# Substitutions in a minibinder against phosphoglycerate mutase

The target is phosphoglycerate mutase from *Paenibacillus*.

Target sequence: MKFGLVRHFKVEPPPLQGWVNGRQFNEWVRLYDAADIRTGEWNQPAELWDHCLCSDLPRAVDTARSIYSGSITFTEQLREIEVAAVSVSGPRLPVPWWLALGRLSWIFGHRSQPESRRTTSQRVKAAVDLLESVPQRSGVLIVTHGAFMKQLERELRRRSYQGKRMGHPRNGQLYTYEKIEN

Starting binder: MEALQKAAELIVYYEMFADTEEQKRKALRWARAFAAGGGDMSEEEYREFEEFRRRNMPGLTDSLV

In silico complex, binder last:
Amino acid sequence: MKFGLVRHFKVEPPPLQGWVNGRQFNEWVRLYDAADIRTGEWNQPAELWDHCLCSDLPRAVDTARSIYSGSITFTEQLREIEVAAVSVSGPRLPVPWWLALGRLSWIFGHRSQPESRRTTSQRVKAAVDLLESVPQRSGVLIVTHGAFMKQLERELRRRSYQGKRMGHPRNGQLYTYEKIEN
Amino acid sequence: MEALQKAAELIVYYEMFADTEEQKRKALRWARAFAAGGGDMSEEEYREFEEFRRRNMPGLTDSLV
């Protein structure tokens, strides 16, 4: 089985000036989710992909449609790990601090976050089960998001898939994972 | 403030992005150092941290993307 993982192209982020409260941070996230992608380069070798599975978030949909002309299945199972403000009424903070606090809260399972490490782990396993259910001859292309893609890599390696370590996933970069059955 | 931000970023890196045991040990070592204020790091150790950060940690704004 062979999978090609791609992180969506960079987004044109909505501007945020200065320090914001939690409500303003959550609004920025909504605007980010709706924003257009920047034109990215797709300079990977021409490979035959039998099918594409893609997150249903606009930035992933737009990326997949720009790099793949065949059949695409959209699924919420490939969405980014959602982040929310730890408090809507908290002090004003820079956006990077809200992101750090949100990801720390996800690590420790704080209820402010839409999902936790545990529920994300369950979704990752379900997503890989879905990927493995797709018939393939040459491979399946997967368009998803940075944090979630890192979790997918870890689960694929746990299932004995091999490929180059992605480190921090780069936008528009192809990362290939293959499991060779004896 | 800045030290605490670095500690938070290193903990997120440790949990979400670090691949190797060496990366995890370095992230945790520096997270503890910055949580304690960062004053005990030598100039050489601080330079090592900044090179590691530049190579492995593109910033948390990128984690939404």

All structures and binding effects are computed, not measured.

## 1. Arg53Tyr + Val65Ile

The binder's C-terminal Val65 touches target His8 and Tyr32, while Arg53, in helix 3, has no lasting contact. With Arg53Tyr + Val65Ile, predicted binding is stronger than at the start, and both substitutions are kept. Ile65 meets target Trp28, Val29, Tyr32 and Leu99, and may fill this hydrophobic patch better. Tyr53 stays off the interface, though an indirect contribution is possible.

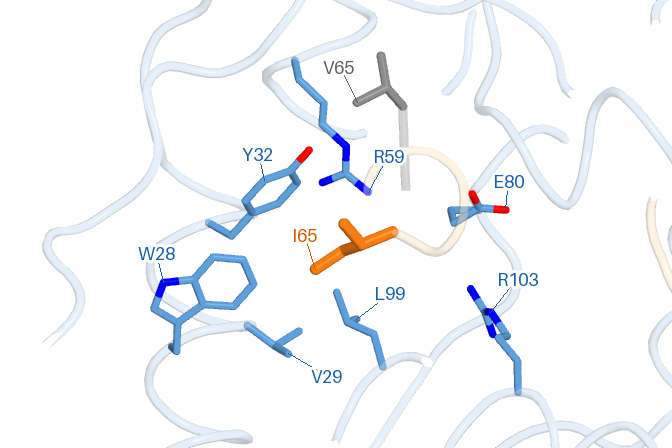
Val65Ile near target Trp28, Val29, Tyr32 and Leu99, with the old side chain gray, the new one orange and target residues blue. The close-ups each come from a single predicted structure, whose polar contacts are dashed; the text counts only contacts that most of the models share.

## 2. Met16Tyr + Asp19Leu

Met16, in helix 1, lies against target Arg103, Trp106 and Ile107; the loop residue Asp19 forms a salt bridge with target Lys150. Predicted binding falls sharply from the best design so far. The mutant cannot be placed reliably, so any clash from the rigid tyrosine ring is conjecture.

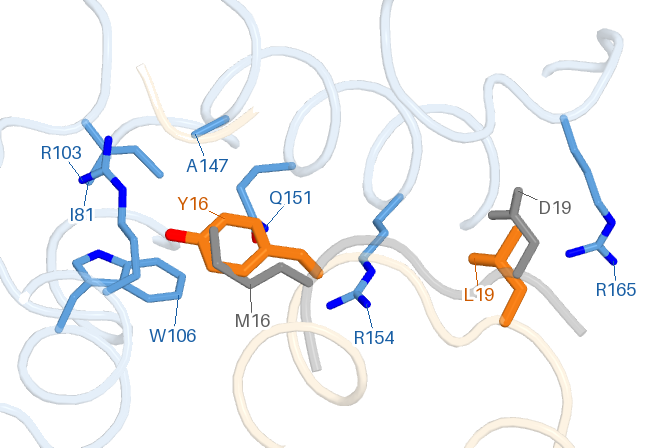
Met16Tyr + Asp19Leu with target Arg103, Trp106, Arg154 and Arg165.

## 3. Ile11Val + Ser63Leu

Ile11 touches target Leu104 and Phe108, and Ser63, in helix 4, hydrogen-bonds to target Arg7, His168 and Ala147. The modelled verdict is detrimental. Val11 keeps both partners, whereas Leu63 only rests against His168, suggesting that this polar site suits leucine poorly.

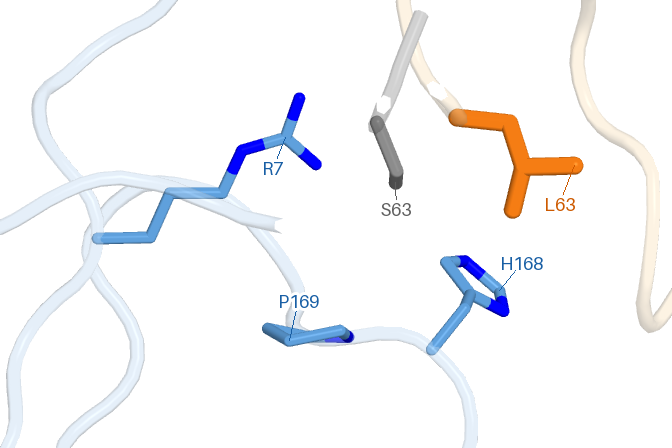
Ser63Leu with target Arg7, His168 and Pro169.

## 4. Gln5Trp + Met16Asp

Gln5 hydrogen-bonds to target Trp97, and Met16 spans target Arg103, Trp106 and Ile107. The mutant is predicted to bind less strongly than the best design so far. Trp5 trades the hydrogen bond for contact with target Leu101. Asp16 loses Arg103 and Ile107, plausibly because a short, charged side chain cannot cover the same nonpolar surface.

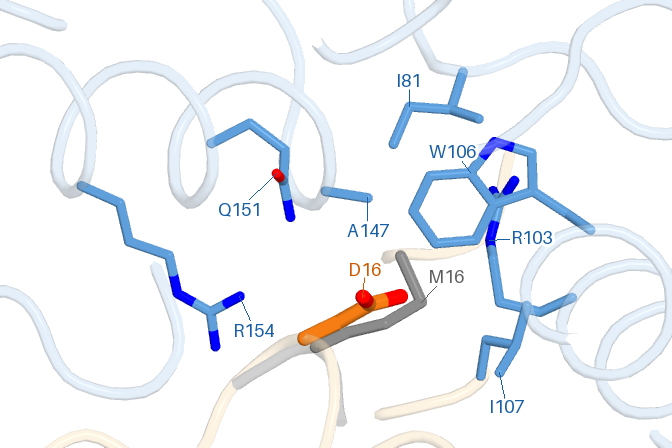
Met16Asp with target Arg103, Trp106, Ile107 and Arg154.

## 5. Phe17Asn + Ala18Phe

Phe17 sits among target Ala147, Lys150, Gly167, His168 and Pro169, and the Ala18 backbone bonds to target Arg154. With Phe17Asn + Ala18Phe, computed binding comes out far weaker. Asn17 only grazes the target. Phe18 picks up Lys150, Gly167 and His168, but moving the ring one position along apparently does not compensate.

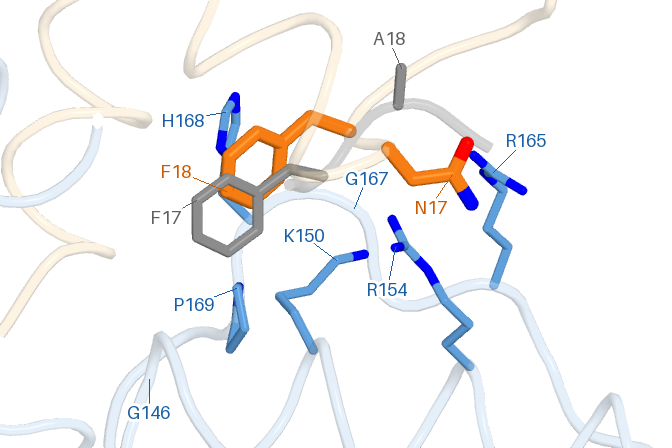
Phe17Asn + Ala18Phe with target Lys150, Gly167, His168 and Pro169.

## 6. Ala8Ser + Ile65Leu

Ala8 brushes target Ala100 and Leu104, and Ile65 occupies the hydrophobic patch. Introducing Ala8Ser + Ile65Leu lowers predicted binding. Leu65 keeps target Tyr32 and Leu99 but loses Trp28 and Val29, so the position of the branch may matter. Ser8 also brings a hydroxyl near nonpolar surface.

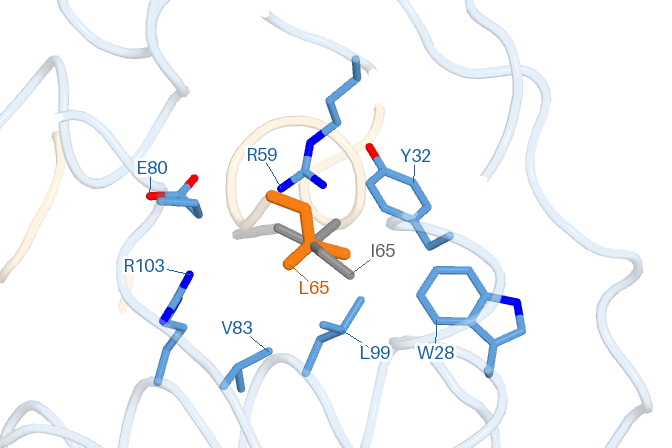
Ile65Leu with target Trp28, Tyr32 and Leu99.

## 7. Glu2Thr + Leu60Phe

Glu2 has no lasting contact, and Leu60, in helix 4, touches target His168. Predicted binding rises, making this the best design so far, and both substitutions carry forward. Thr2 grazes target Trp97, while Phe60 retains His168. An aromatic ring may suit the histidine better, but the contacts do not clearly explain the gain.

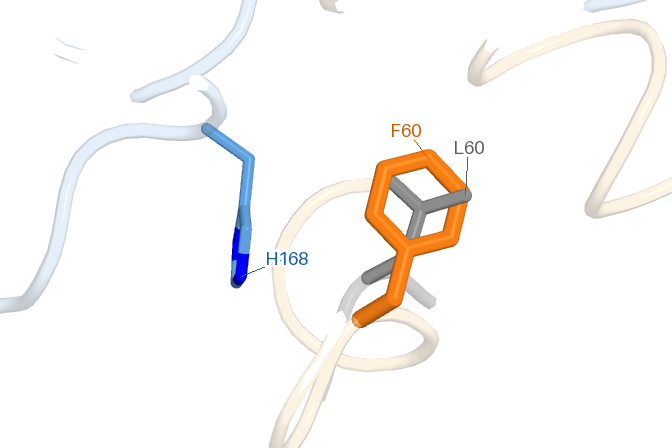
Leu60Phe with target His168.

## 8. Phe17Pro + Ser63His

Phe17 has its ring between target Lys150 and Pro169 and a backbone hydrogen bond to Lys150; Ser63 bonds to target His168. The computed effect is severely detrimental, and no reliable binding arrangement emerges. Proline removes the ring and could distort the end of helix 1, though the bulkier His63 may share responsibility.

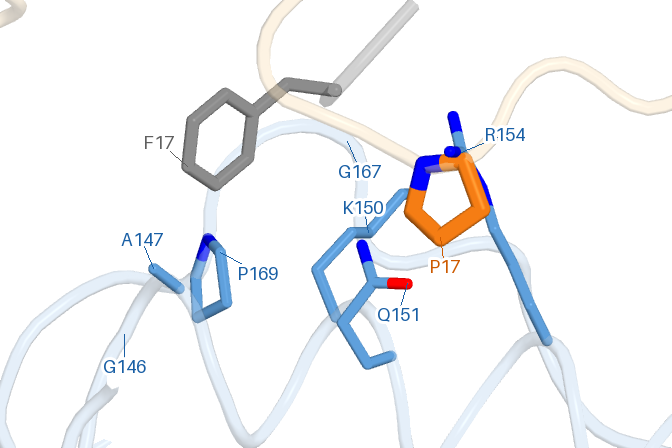
Phe17Pro, overlaid on the earlier design's pose, with target Ala147, Lys150 and Pro169.

## 9. Leu64Gly + Ile65Trp

Leu64 contacts target Leu99, Ala100 and Arg103, and Ile65 contacts target Trp28, Tyr32 and Leu99. The mutant is expected to bind less strongly than the best design so far. Trp65 additionally reaches target Val29 and Val83, but Gly64 makes only faint contact. Losing leucine's bulk and helix preference may outweigh anything tryptophan adds.

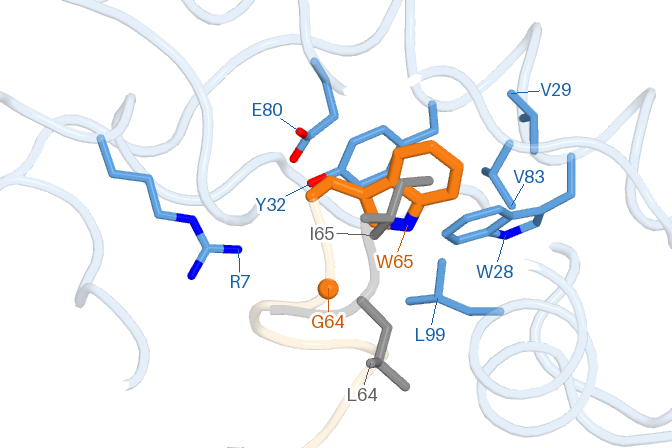
Leu64Gly + Ile65Trp with target Trp28, Tyr32, Val83 and Leu99.

## 10. Ala8Val + Glu15Tyr

Ala8 touches target Leu104, while Glu15, in helix 1, lies against target Ile107 and forms a salt bridge with Arg117. With Ala8Val + Glu15Tyr, predicted binding is about equal to the best design so far, which stays in place. Val8 adds target Ala100 and Tyr15 exchanges Arg117 for Phe108, so nonpolar contact may offset the lost salt bridge.

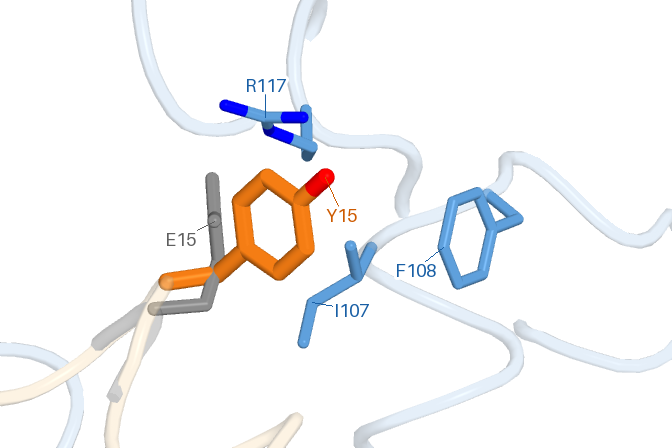
Glu15Tyr with target Ile107, Phe108 and Arg117.

## 11. Asp19Leu + Ser63Asn

Asp19 pairs with target Lys150 but also lies near the like-charged Glu153; Ser63 bonds to target His168. Introducing Asp19Leu + Ser63Asn leaves predicted binding intact, and neither is adopted. Leu19 touches target Arg165, shedding attraction and repulsion together, and Asn63 hydrogen-bonds to target Arg7. This tolerance points to Met16Tyr as the likelier problem in mutant 2.

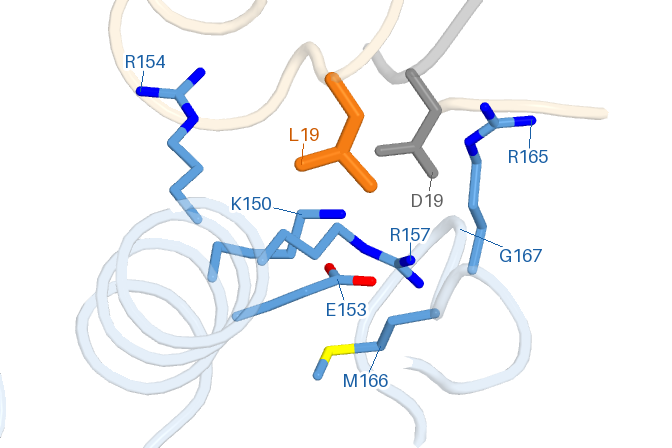
Asp19Leu with target Lys150, Glu153 and Arg165.

## 12. Ala18Ser + Asp62Ser

Ala18 skims target Arg154, and the Asp62 backbone bonds to target Arg7. Computed binding is flat, so the best design so far stands. Ser18 bonds to Arg154 and Ser62 to Arg7, both through backbone hydrogen bonds, which probably explains why these side chains matter little.

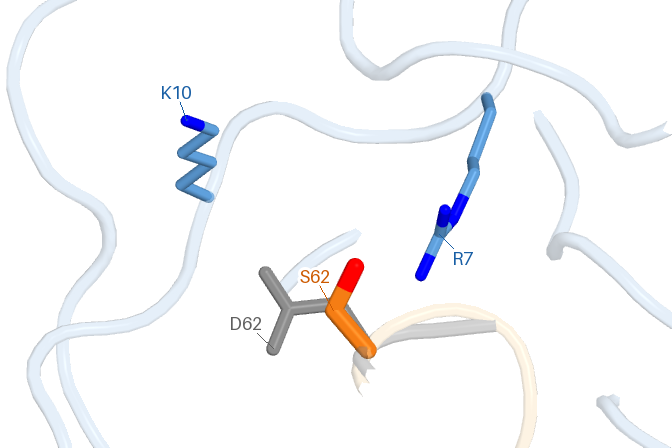
Asp62Ser with target Arg7 and Lys10.

## 13. Leu4Ala + Ser63Pro

Leu4 leans on target Trp97, and Ser63 bonds to target His168. The prediction is unfavorable. Ala4 still reaches Trp97, but Pro63 shifts to target Trp28 and Tyr32, and the bond from binder residue 62 to target Arg7 becomes a salt bridge. Proline probably reshapes the binder's final helix.

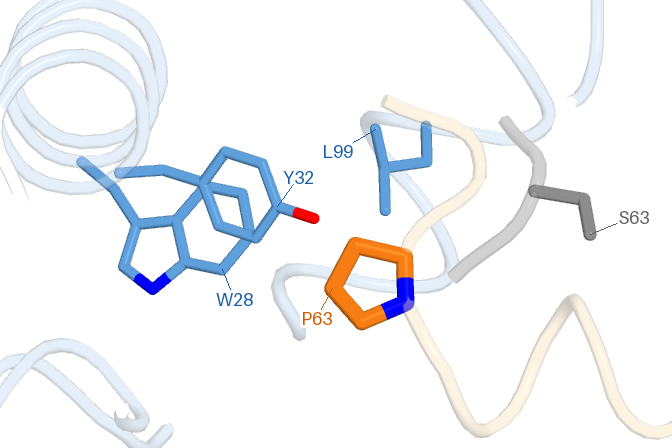
Ser63Pro, with the old binder overlaid on the new pose, near target Trp28, Tyr32 and Leu99.

## 14. Glu15Tyr + Asp62Asn

Glu15 engages target Ile107 and Arg117, and Asp62 makes its backbone bond to target Arg7. The mutant is predicted to bind about as strongly as the best design so far and does not replace it. Asn62 keeps that bond. Tyr15 hydrogen-bonds to Arg117 and touches target Trp106 and Ile107, again suggesting that the charge is replaceable.

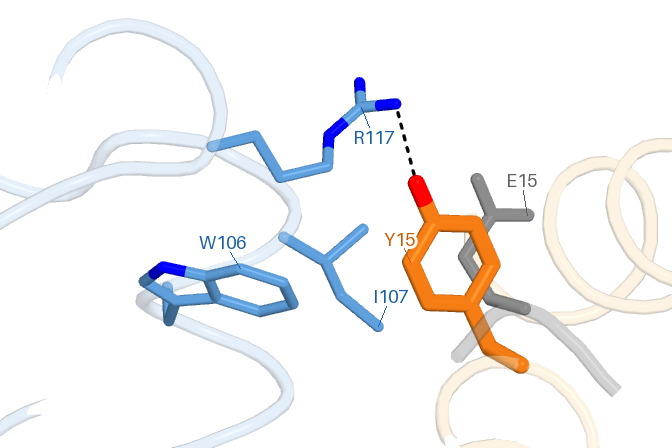
Glu15Tyr with target Trp106, Ile107 and Arg117.

## 15. Ala8Lys + Ile65Ala

Ala8 faces target Leu104, and Ile65 covers target Trp28, Tyr32 and Leu99. With Ala8Lys + Ile65Ala, modelled binding comes out weaker. Ala65 loses Trp28 and probably underfills the patch, while Lys8 places a charged side chain beside target Leu101 and Leu104. Either could be costly.

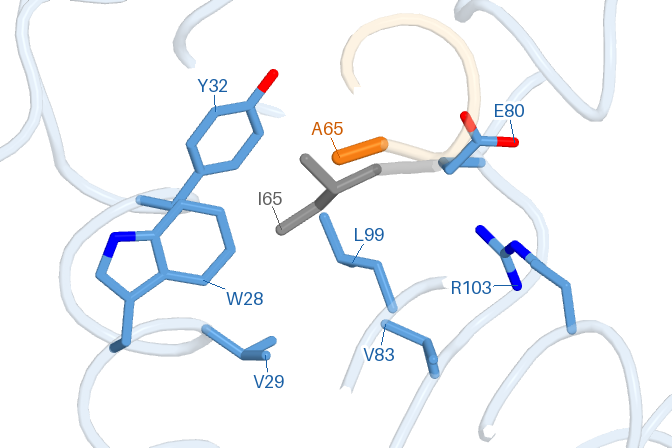
Ile65Ala with target Trp28, Tyr32 and Leu99.

## 16. Glu15Ala + Asn56Gln

Glu15 reaches target Ile107 and Arg117, while Asn56, in helix 3, only brushes target His168. Introducing Glu15Ala + Asn56Gln greatly lowers predicted binding. Gln56 remains peripheral. Ala15 keeps Ile107 but loses Arg117 without offering tyrosine's extra surface, making it the likelier cause.

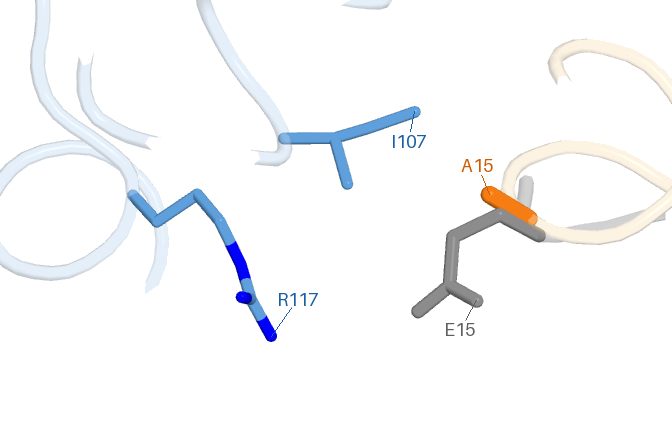
Glu15Ala with target Ile107 and Arg117.

## Final design and target preferences

The best design overall is mutant 7, carrying Glu2Thr + Arg53Tyr + Leu60Phe + Val65Ile. It is predicted to bind far better than the starting binder, with a confidently modelled interface.

Final binder: MTALQKAAELIVYYEMFADTEEQKRKALRWARAFAAGGGDMSEEEYREFEEFYRRNMPGFTDSLI

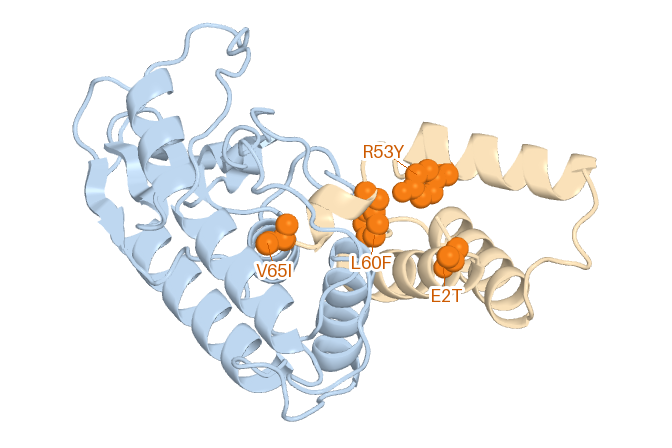
The final complex, with the target pale blue, the binder pale orange and substituted side chains as orange spheres.

Because substitutions come in pairs, preferences at single positions are inferences. In helix 1, the predictions favor nonpolar residues at 4, 8, 11 and 12, along target Trp97, Leu104 and Ile107, with alanine or valine at 8. They favor a large side chain able to hydrogen-bond at 15 (glutamate or tyrosine), flexible methionine at 16 against target Arg103 and Trp106, and phenylalanine at 17 between target Lys150 and Pro169.

At the C-terminal end, they favor phenylalanine at 60 beside target His168, serine or asparagine at 63, and leucine at 64 and isoleucine at 65 on the hydrophobic surface around target Leu99. Positions 19 and 62 appear not to need their charges.

The changes to avoid, on these predictions, are shrinking residue 15, 64 or 65, replacing Met16 or Phe17, putting serine or lysine at 8, and putting leucine, histidine or proline at 63.